Substitutions in a minibinder against a Clostridium DUF4230 protein

The chemical problem at this site is to cover a long, largely hydrophobic surface while accommodating the polar side chains and backbone groups along its borders. The target is a DUF4230 domain-containing protein from Clostridium, possibly a single domain of it, and its helices, strands and loops all contribute to the site. The binder has 63 residues, with its first helix lying along this surface and its second alongside.

Target sequence: MINEIKDVNKLIPLEIELSETLTVDNTYFNLDIFKKSKKITFFANCSYSIDFSTLSTNNIKIDNSNKEIYITIPKIDIFSIDIDENKTIYGDTEVGLLRFGDLKLSSEEINEIYINANDMFSKKMNNQDFYTQTLKNAENSLESLLFNLTGEHYDINLTLS

Starting binder: MKKKKFTKEMIVQLIIAFAAFYGKYYKDGKYYKSPNGGRFDPFDKYLEEIIKPLKELFKELEK

Computed backbone of the complex, before any changes:
């Protein structure tokens, strides 16, 4: 019961597909089978969440006359980075497409590649435009909710504290 | 028509309930992505299922 309350107080207003190219060589991953670098392009579905579990009346300002509601939230979180292995491109994309098996990597080396790819996506997600779109999508969802409850349109303004 | 103004208490309870119902449908696999990738649009898909219990909550909060 208590865990369900903690897990379900989030919206996920934005999901976006991103790509990142990682260069793999013996100086970066200690890969002794490479005499020159290889490129791997990853595609990931990346999502953002807003956690409302700490929302209280102190975060709300209502102007009923102008039908405006101002809501302060503490942050937008990265919710998930989900790499789509079916879209992964090995090398420069051409004939003789390589896979991880073709790279003859140990499971530890493969894990290191995925850790680095995840970190690159996380850094790419630290992007003001994506945070702005997340807020806008959340505002639109909340405006739609209130309109469906009352038939009246309220402008919702979400801001980060 | 007799429409009640929103209070801060009502807004907090509605948003928390909305997020909870959204999380239920997201977790149950009823969520879907926009085909354009850059936009999340689960509200339109789940609106009718989510709005029914929220209308009941809103009605109770108006008392």
């Amino acid at each position: 019961m208590i865990n369900e309350i903690k897990d379900v107080n989030k919206l996920i207003p934005l999901e976006i597909e991103l790509s990142e190219t990682l260069t793999v060589d013996n100086t970066y991953f200690n890969l002794d089978i490479f005499k020159k670098s290889k490129k791997i392009t990853f595609f990931a579905n990346c999502s953002y969440s807003i956690d409302f579990s700490t929302l209280s009346t102190n975060n709300i300002k209502i102007d009923n006359s102008n039908k405006e509601i101002y809501i302060t939230i503490p942050k937008i979180d990265i919710f998930s980075i989900d790499i789509d292995e079916n879209k992964t491109i090995y090398g420069d994309t051409e004939v003789g497409l390589l896979r991880f098996g073709d790279l003859k990597l140990s499971s530890e080396e493969i894990n290191e590649i995925y850790i680095n790819a995840n970190d690159m996506f996380s850094k790419k997600m630290n992007n003001q435009d994506f945070y702005t779109q997340t807020l806008k999508n959340a505002e639109n969802s909340l405006e739609s909710l209130l309109f469906n409850l009352t038939g009246e349109h309220y402008d919702i303004n979400l801001t980060l504290s | 028509m007799k429409k009640k103004k929103f209070t801060k208490e009502m807004i907090v309870q509605l948003i928390i309930a909305f997020a909870a119902f959204y999380g239920k449908y997201y977790k149950d696999g009823k969520y879907y992505k926009s085909p354009n990738g850059g936009r999340f649009d689960p509200f339109d898909k789940y609106l009718e299922e989510i709005i029914k219990p929220l209308k009941e909550l809103f009605k109770e909060l108006e008392k």

All structures here are computed, as is every verdict on whether binding rises, falls or holds steady; nothing is measured. Each round makes substitutions in the template, meaning the best binder so far, and is compared with it.

Round 1. Lys5Gln and Ile16Thr go in together. Lys5, in the binder's opening loop, rests against target Asn64, and Ile16, in the first helix, only grazes target Phe52 and Leu55. Honestly, the double mutant looks like a wash in the prediction. Gln5 keeps the Asn64 contact, Thr16 brushes target Asn9 and Phe52, and binder Ile51 slips off target Leu149. Neither the charge at position 5 nor the marginal hydrophobic contact at 16 seems to contribute much. The template stays.

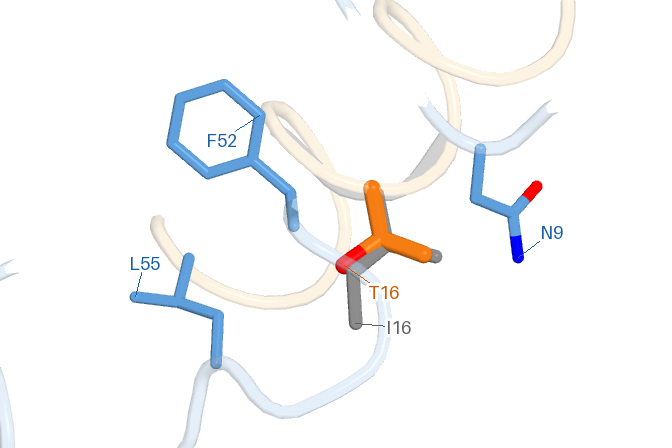
Ile16Thr beside target Asn9, Phe52 and Leu55, with the old side chain in gray, the new one in orange and target residues in blue. Here and below, any dashes link polar atoms that lie close in one sampled model; a bond that most other predictions lack is treated as absent in the text.

Round 2. Lys8Met and Leu14Pro both fall in the first helix, where Lys8 lies across target Thr57, Ile60 and Ile62, and Leu14 meets target Leu149. This variant should, by the calculation, bind the target far less tightly than the template. No reliable bound arrangement emerges, so there are no new contacts to read. Proline lacks a backbone amide hydrogen and distorts helices, making it the likelier culprit, though the pair is not separated. Both are dropped.

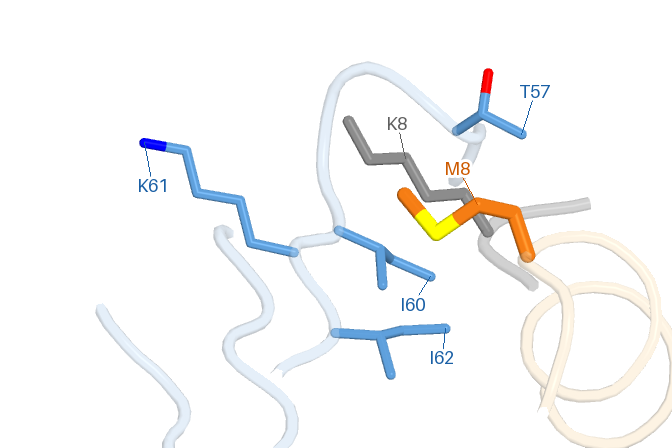
Lys8Met with target Thr57, Ile60, Lys61 and Ile62.

Round 3. Ile11Asn is paired with Gly38Val. Ile11, in the first helix, sits among target Ile60, Ile69 and Leu146, while the loop residue Gly38 lies just within reach of target Leu14 and Glu15. Following these substitutions, the binder is predicted to bind much less tightly. The model cannot place it on the target with confidence. An amide among aliphatic side chains would give up water without gaining hydrogen-bond partners, and valine could also strain a loop shaped around glycine. Either may be responsible, and neither is kept.

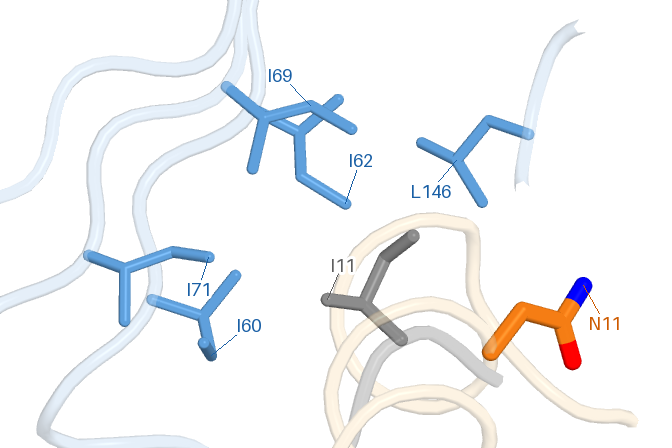
Ile11Asn, laid onto the template's pose, with target Ile60, Ile62, Ile69, Ile71 and Leu146.

Round 4. Leu54Met alters a residue of the second helix that leans on target Leu145. With Leu54Met, the binder's predicted hold on the target tightens. Met54 touches the same leucine, and binder Ile51 loses its contact with target Leu149, so the contacts do not explain the gain. Possibly the flexible, unbranched methionine fits the space more comfortably while remaining hydrophobic. This variant becomes the template.

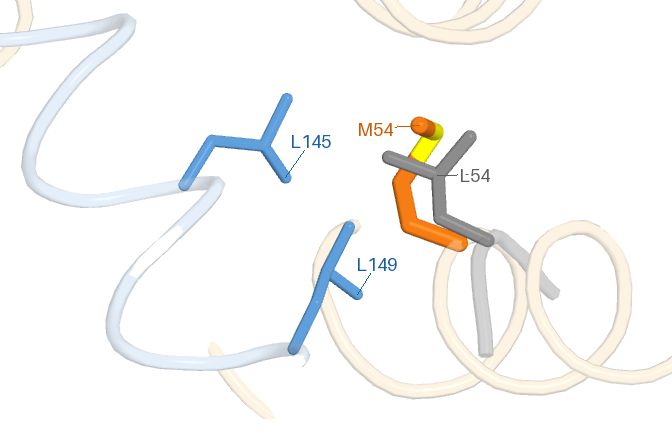
Leu54Met with target Leu145 and Leu149.

Round 5. Gly23Tyr, in the first helix, comes with Gly37Thr, in a loop. Neither glycine makes steady contact with the target. Our model suggests that the pair enhances recognition of the target. Tyr23 reaches target Val8, Lys10, Ile12 and Phe79, whereas Thr37 makes no lasting contact. Binder Ile16 now meets target Asn9 and binder Ala19 meets target Leu11, while binder Lys33 leaves target Glu15. The ring probably helps by covering unused hydrophobic surface, and replacing glycine may steady the helix, but a contribution from Thr37 cannot be excluded. Both enter the template.

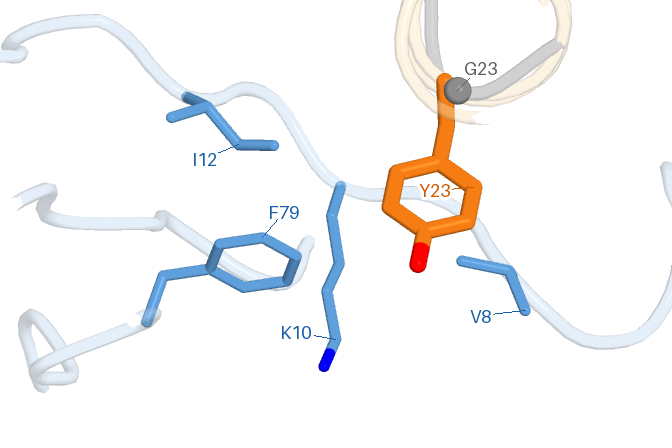
Gly23Tyr with target Val8, Lys10, Ile12 and Phe79.

Round 6. Lys8Glu reverses the charge of the first-helix residue lying over target Thr57, Ile60 and Ile62. The binder bearing Lys8Glu is expected to engage the target about as tightly as the template does. Glu8 touches the same residues. This suggests that the contact depends on the methylene groups common to both side chains, with the sign of the charge mattering little. Lys8 is retained.

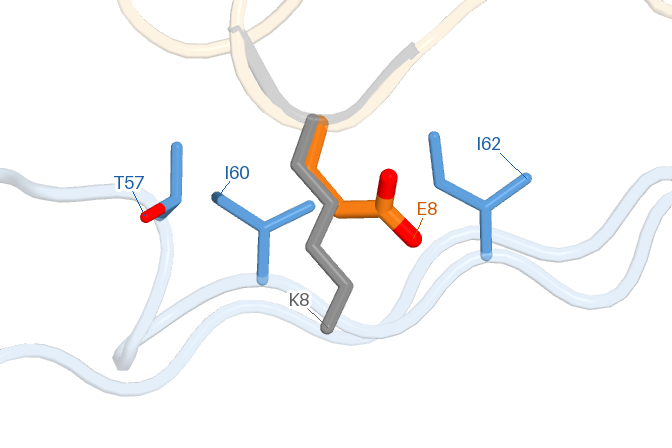
Lys8Glu with target Thr57, Ile60 and Ile62.

Round 7. Ile51Leu moves a methyl branch in a second-helix side chain that abuts target Asn148. The Ile51Leu mutant looks, computationally, like an even trade. Leu51 also rests on Asn148, so this position apparently does not distinguish between the two isomers. The template is unchanged.

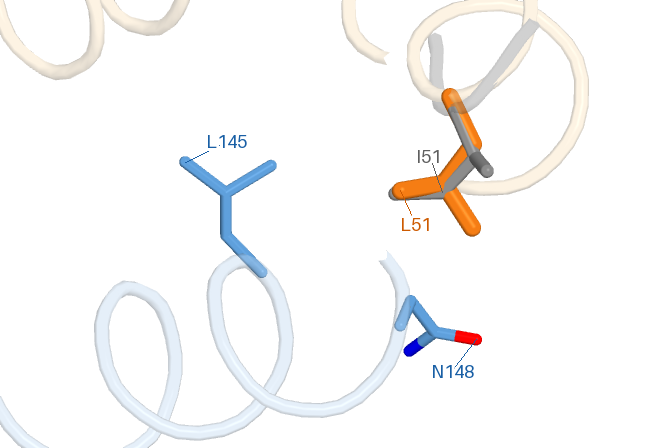
Ile51Leu with target Leu145 and Asn148.

Round 8. Tyr32Ala removes an aromatic ring from a binder loop position with no persistent target contact. The Tyr32Ala variant should bind about as well as the template, according to the model. Ala32 likewise stays clear of the target, and the ring seems unnecessary for holding the interface residues in place. The substitution is not carried forward.

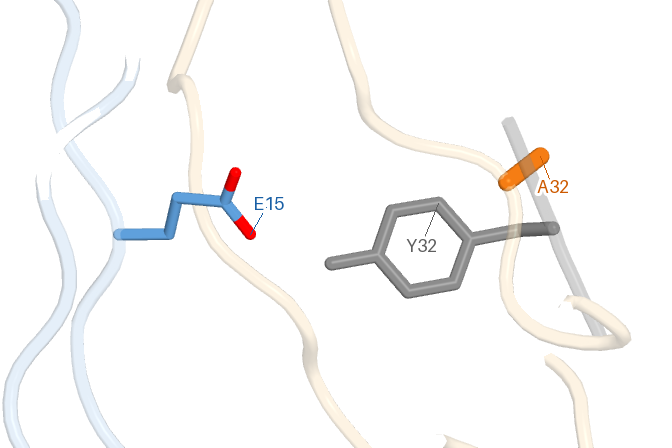
Tyr32Ala with target Glu15.

Round 9. Leu14Glu and Ile51Asn put a polar side chain on each helix. In the template, Leu14 touches target Leu149 and Ile51 touches target Asn148. Following these substitutions, the binder is expected to bind far less tightly. Glu14 remains against Leu149 and Asn51 forms a hydrogen bond to Asn148, but the whole binder shifts. Binder Lys8 gains a hydrogen bond to the backbone of target Ile60, and binder Ile11 and Ala19 pick up target Ile62 and Phe52, respectively. Meanwhile binder Phe6 loses its backbone hydrogen bond to target Asn64, binder Phe18 leaves target Leu142, and binder Met54 leaves target Leu145. A carboxylate pressed against leucine is a plausible cause, although Asn51 may share the blame. The new hydrogen bonds evidently do not compensate, and both substitutions are discarded.

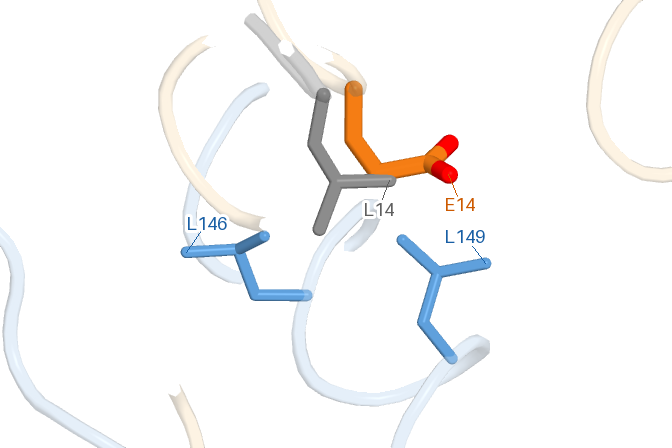
Leu14Glu with target Leu146 and Leu149.

Round 10. Ile16Lys is combined with Ile51Leu. Ile16, in the first helix, rests on target Asn9, and Ile51, in the second, on target Asn148. With this pair, the modelled hold on the target is essentially unchanged. Lys16 lies along target Ser53 and Leu55 and donates hydrogen bonds to their backbone, while its own backbone bonds to Asn9. Leu51 keeps the Asn148 contact, and binder Phe43 picks up target Leu145. The cost of stripping water from the lysine may cancel what its bonds provide. The template stands.

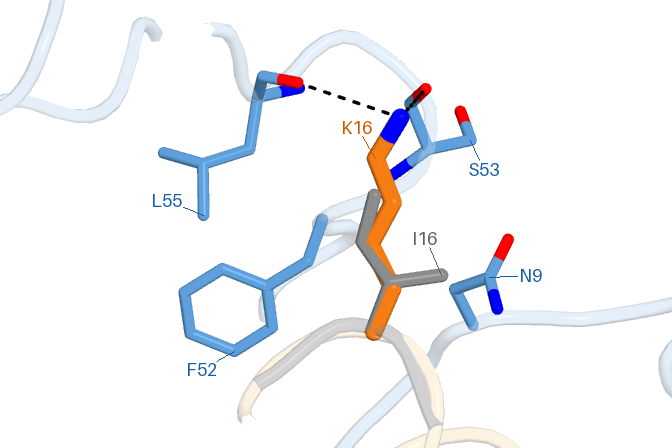
Ile16Lys with target Asn9, Phe52, Ser53 and Leu55.

Round 11. Ala19His and Phe58Val enlarge one side chain and shrink another. Ala19, in the first helix, nestles against target Asn9, Lys10 and Leu11; Phe58, in the second, covers target Leu149 and Thr150. Our model suggests that the pair severely hinders recognition of the target. It finds no trustworthy complex. Histidine may be too bulky for the space around a methyl group, and valine may be too short to replace the phenyl ring, but this round cannot tell the effects apart. Neither is adopted.

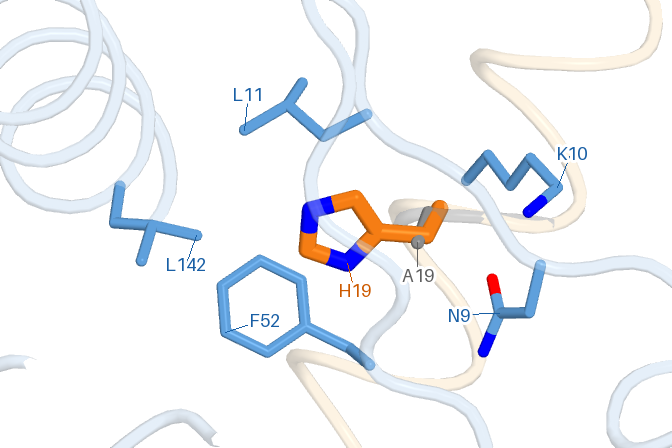
Ala19His with target Asn9, Lys10, Leu11, Phe52 and Leu142.

Round 12. Ile16Lys now goes in alone, again replacing the isoleucine beside target Asn9. The binder bearing it engages the target, in the computed complex, about as tightly as the template does. The hydrogen bonds to Asn9 and to the backbone of target Ser53 and Leu55 reappear, so Ile51Leu was apparently not masking a benefit in round 10. Position 16 behaves like a partly exposed border site, where water competes for polar partners. Ile16 remains.

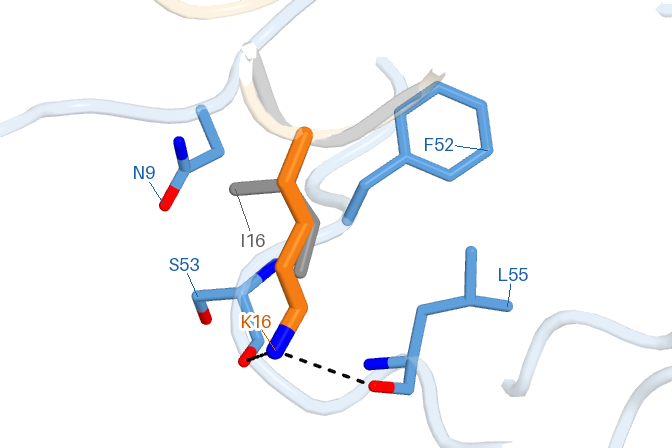
Ile16Lys as a single substitution, with target Asn9, Phe52, Ser53 and Leu55.

Round 13. Lys5Pro and Phe6Leu change neighbors in the opening loop. Lys5 touches target Asn64; Phe6 bonds to that residue through its backbone and sets its ring against target Leu146, Thr150 and Tyr154. Honestly, this mutant looks like a draw in predicted binding. Pro5 still meets Asn64. Leu6 keeps the backbone bond and the Tyr154 contact but no longer reaches Leu146 or Thr150. Binder Ile11 gains target Ile62 and binder Phe43 gains target Leu145, which may offset the loss. The loop probably accepts proline because it has no helical hydrogen bonding to disrupt. The template is kept.

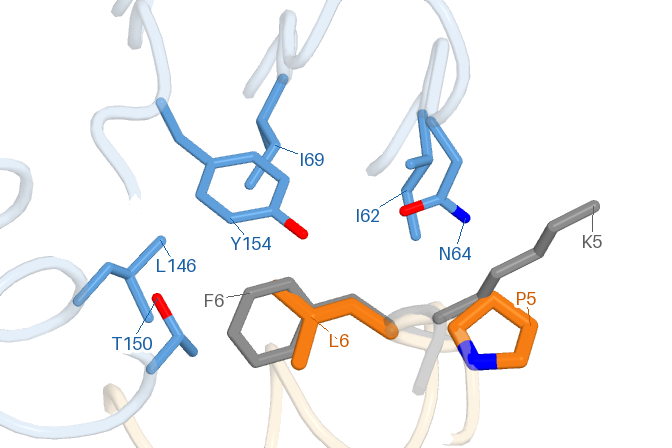
Phe6Leu and Lys5Pro with target Ile62, Asn64, Ile69, Leu146, Thr150 and Tyr154.

Round 14. Ala19Met lengthens the first-helix side chain that sits against target Asn9, Lys10 and Leu11. The Ala19Met variant should have much weaker predicted binding than the template. Met19 touches Asn9 and Leu11 and reaches target Phe52, but loses Lys10. Along the same helix, Val12 parts from target Ile60, Ile16 from target Asn9, and Tyr23 from target Ile12, though Tyr23 gains target Asp7. The extra bulk likely props the helix away from its seat, a reading that also fits the histidine of round 11. Ala19 stays.

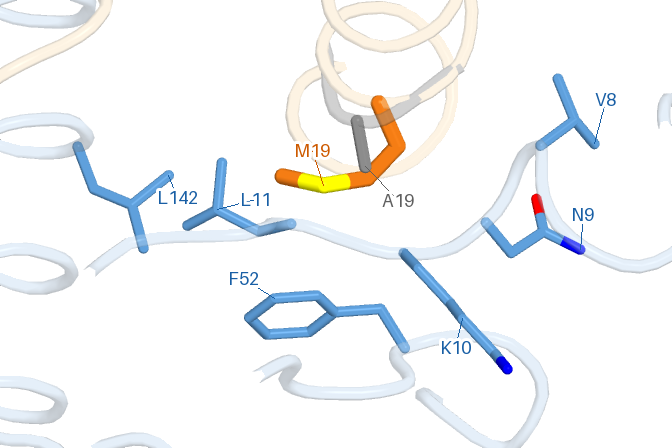
Ala19Met with target Val8, Asn9, Lys10, Leu11, Phe52 and Leu142.

Round 15. Glu9Gly accompanies Asn36Gln. Glu9, early in the first helix, touches target Thr57, and the loop residue Asn36 has no regular partner on the target. Following these substitutions, the binder is predicted to bind about as tightly as the template. Gly9 only skims Thr57, Gln36 stays out of contact, and binder Phe43 gains target Leu145. The glutamate contact therefore seems dispensable. Neither substitution is taken up.

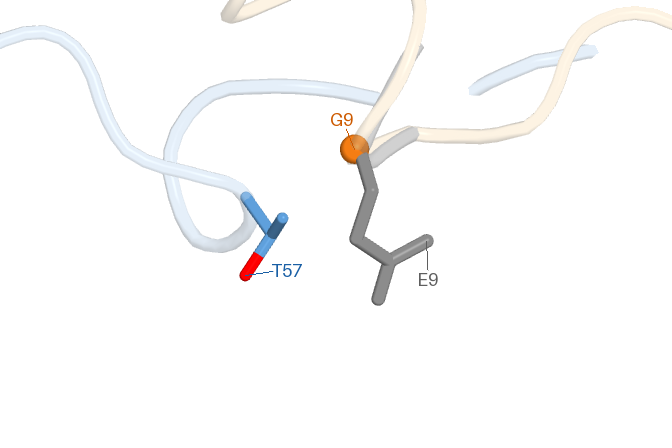
Glu9Gly with target Thr57.

Round 16. Ala20Ser and Asp28Lys both lie in the first helix. Ala20 is in faint contact with target Val8 and Asn9, and Asp28 has no stable contact. With this pair, the computed hold on the target tightens. Ser20 lightly brushes target Asp7, Val8 and Asn9, Lys28 remains off the interface, and binder Ala19 gains target Phe52. These small changes do not clearly account for the result. A hydroxyl may suit this polar edge, or the charge reversal may favor the helix or its electrostatics, but neither is tested alone. Both are carried forward.

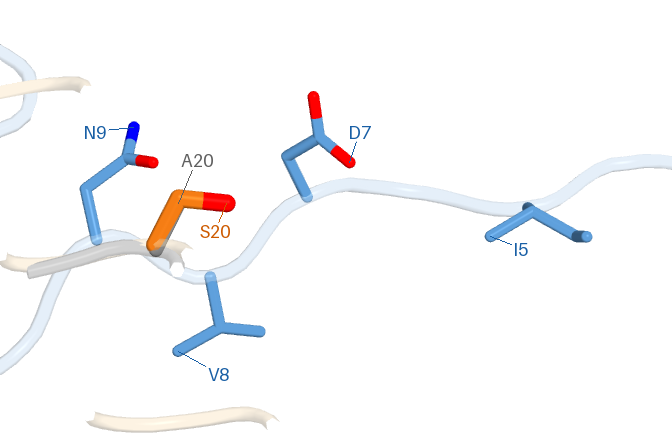
Ala20Ser with target Ile5, Asp7, Val8 and Asn9.

The best design is that of round 16, which differs from the start by Ala20Ser, Gly23Tyr, Asp28Lys, Gly37Thr and Leu54Met. It is predicted to bind far better than the starting binder, with a confidently modelled interface.

Final binder: MKKKKFTKEMIVQLIIAFASFYYKYYKKGKYYKSPNTGRFDPFDKYLEEIIKPMKELFKELEK

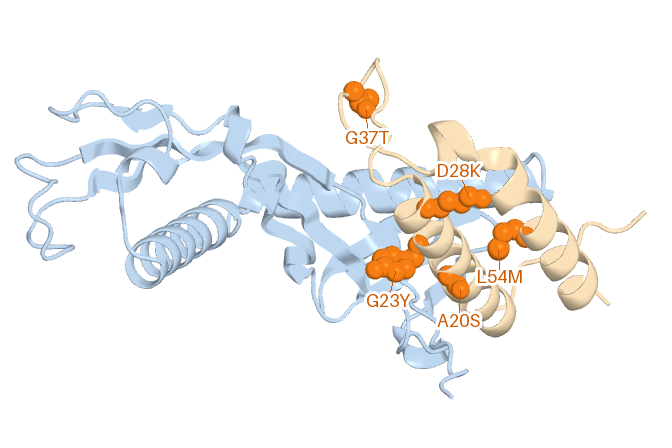
The whole final complex, with the target in pale blue, the binder in pale orange and side chains that differ from the start as orange spheres.

For this target, the predictions favor a closely seated first helix with a hydrophobic face. Binder Ile11, Val12, Leu14, Ile15 and Phe18 cover the surface formed by target Phe52, Leu55, Ile60, Ile69, Leu142, Leu145 and Leu149. Binder position 19 is best kept as small as alanine. Beyond it, Tyr22, Tyr23 and Tyr26 gather around target Ile12 and Phe79, with Tyr22 bonding to the Ile12 backbone. On the second helix, Met54 and Phe58 supply hydrophobic cover for target Leu145 and Leu149, and position 51 takes isoleucine or leucine. In the opening loop, a hydrophobic residue 6 bonds through its backbone to target Asn64, and Lys3 forms a salt bridge with target Glu152. Several of these residues are never substituted, so their roles rest on modelled contacts alone.

The predictions leave latitude at binder positions 5, 8, 9, 16, 32 and 36, and favor the combination of Ser20 and Lys28. They argue most directly against bulk at position 19. From paired substitutions, they also caution against proline within the first helix, polar groups at 11, 14 or 51, valine at 38 and a smaller side chain at 58. Added hydrogen bonds bring no predicted gain at the border positions tried, so the predictions favor preserving the close hydrophobic fit and extending it where there is room.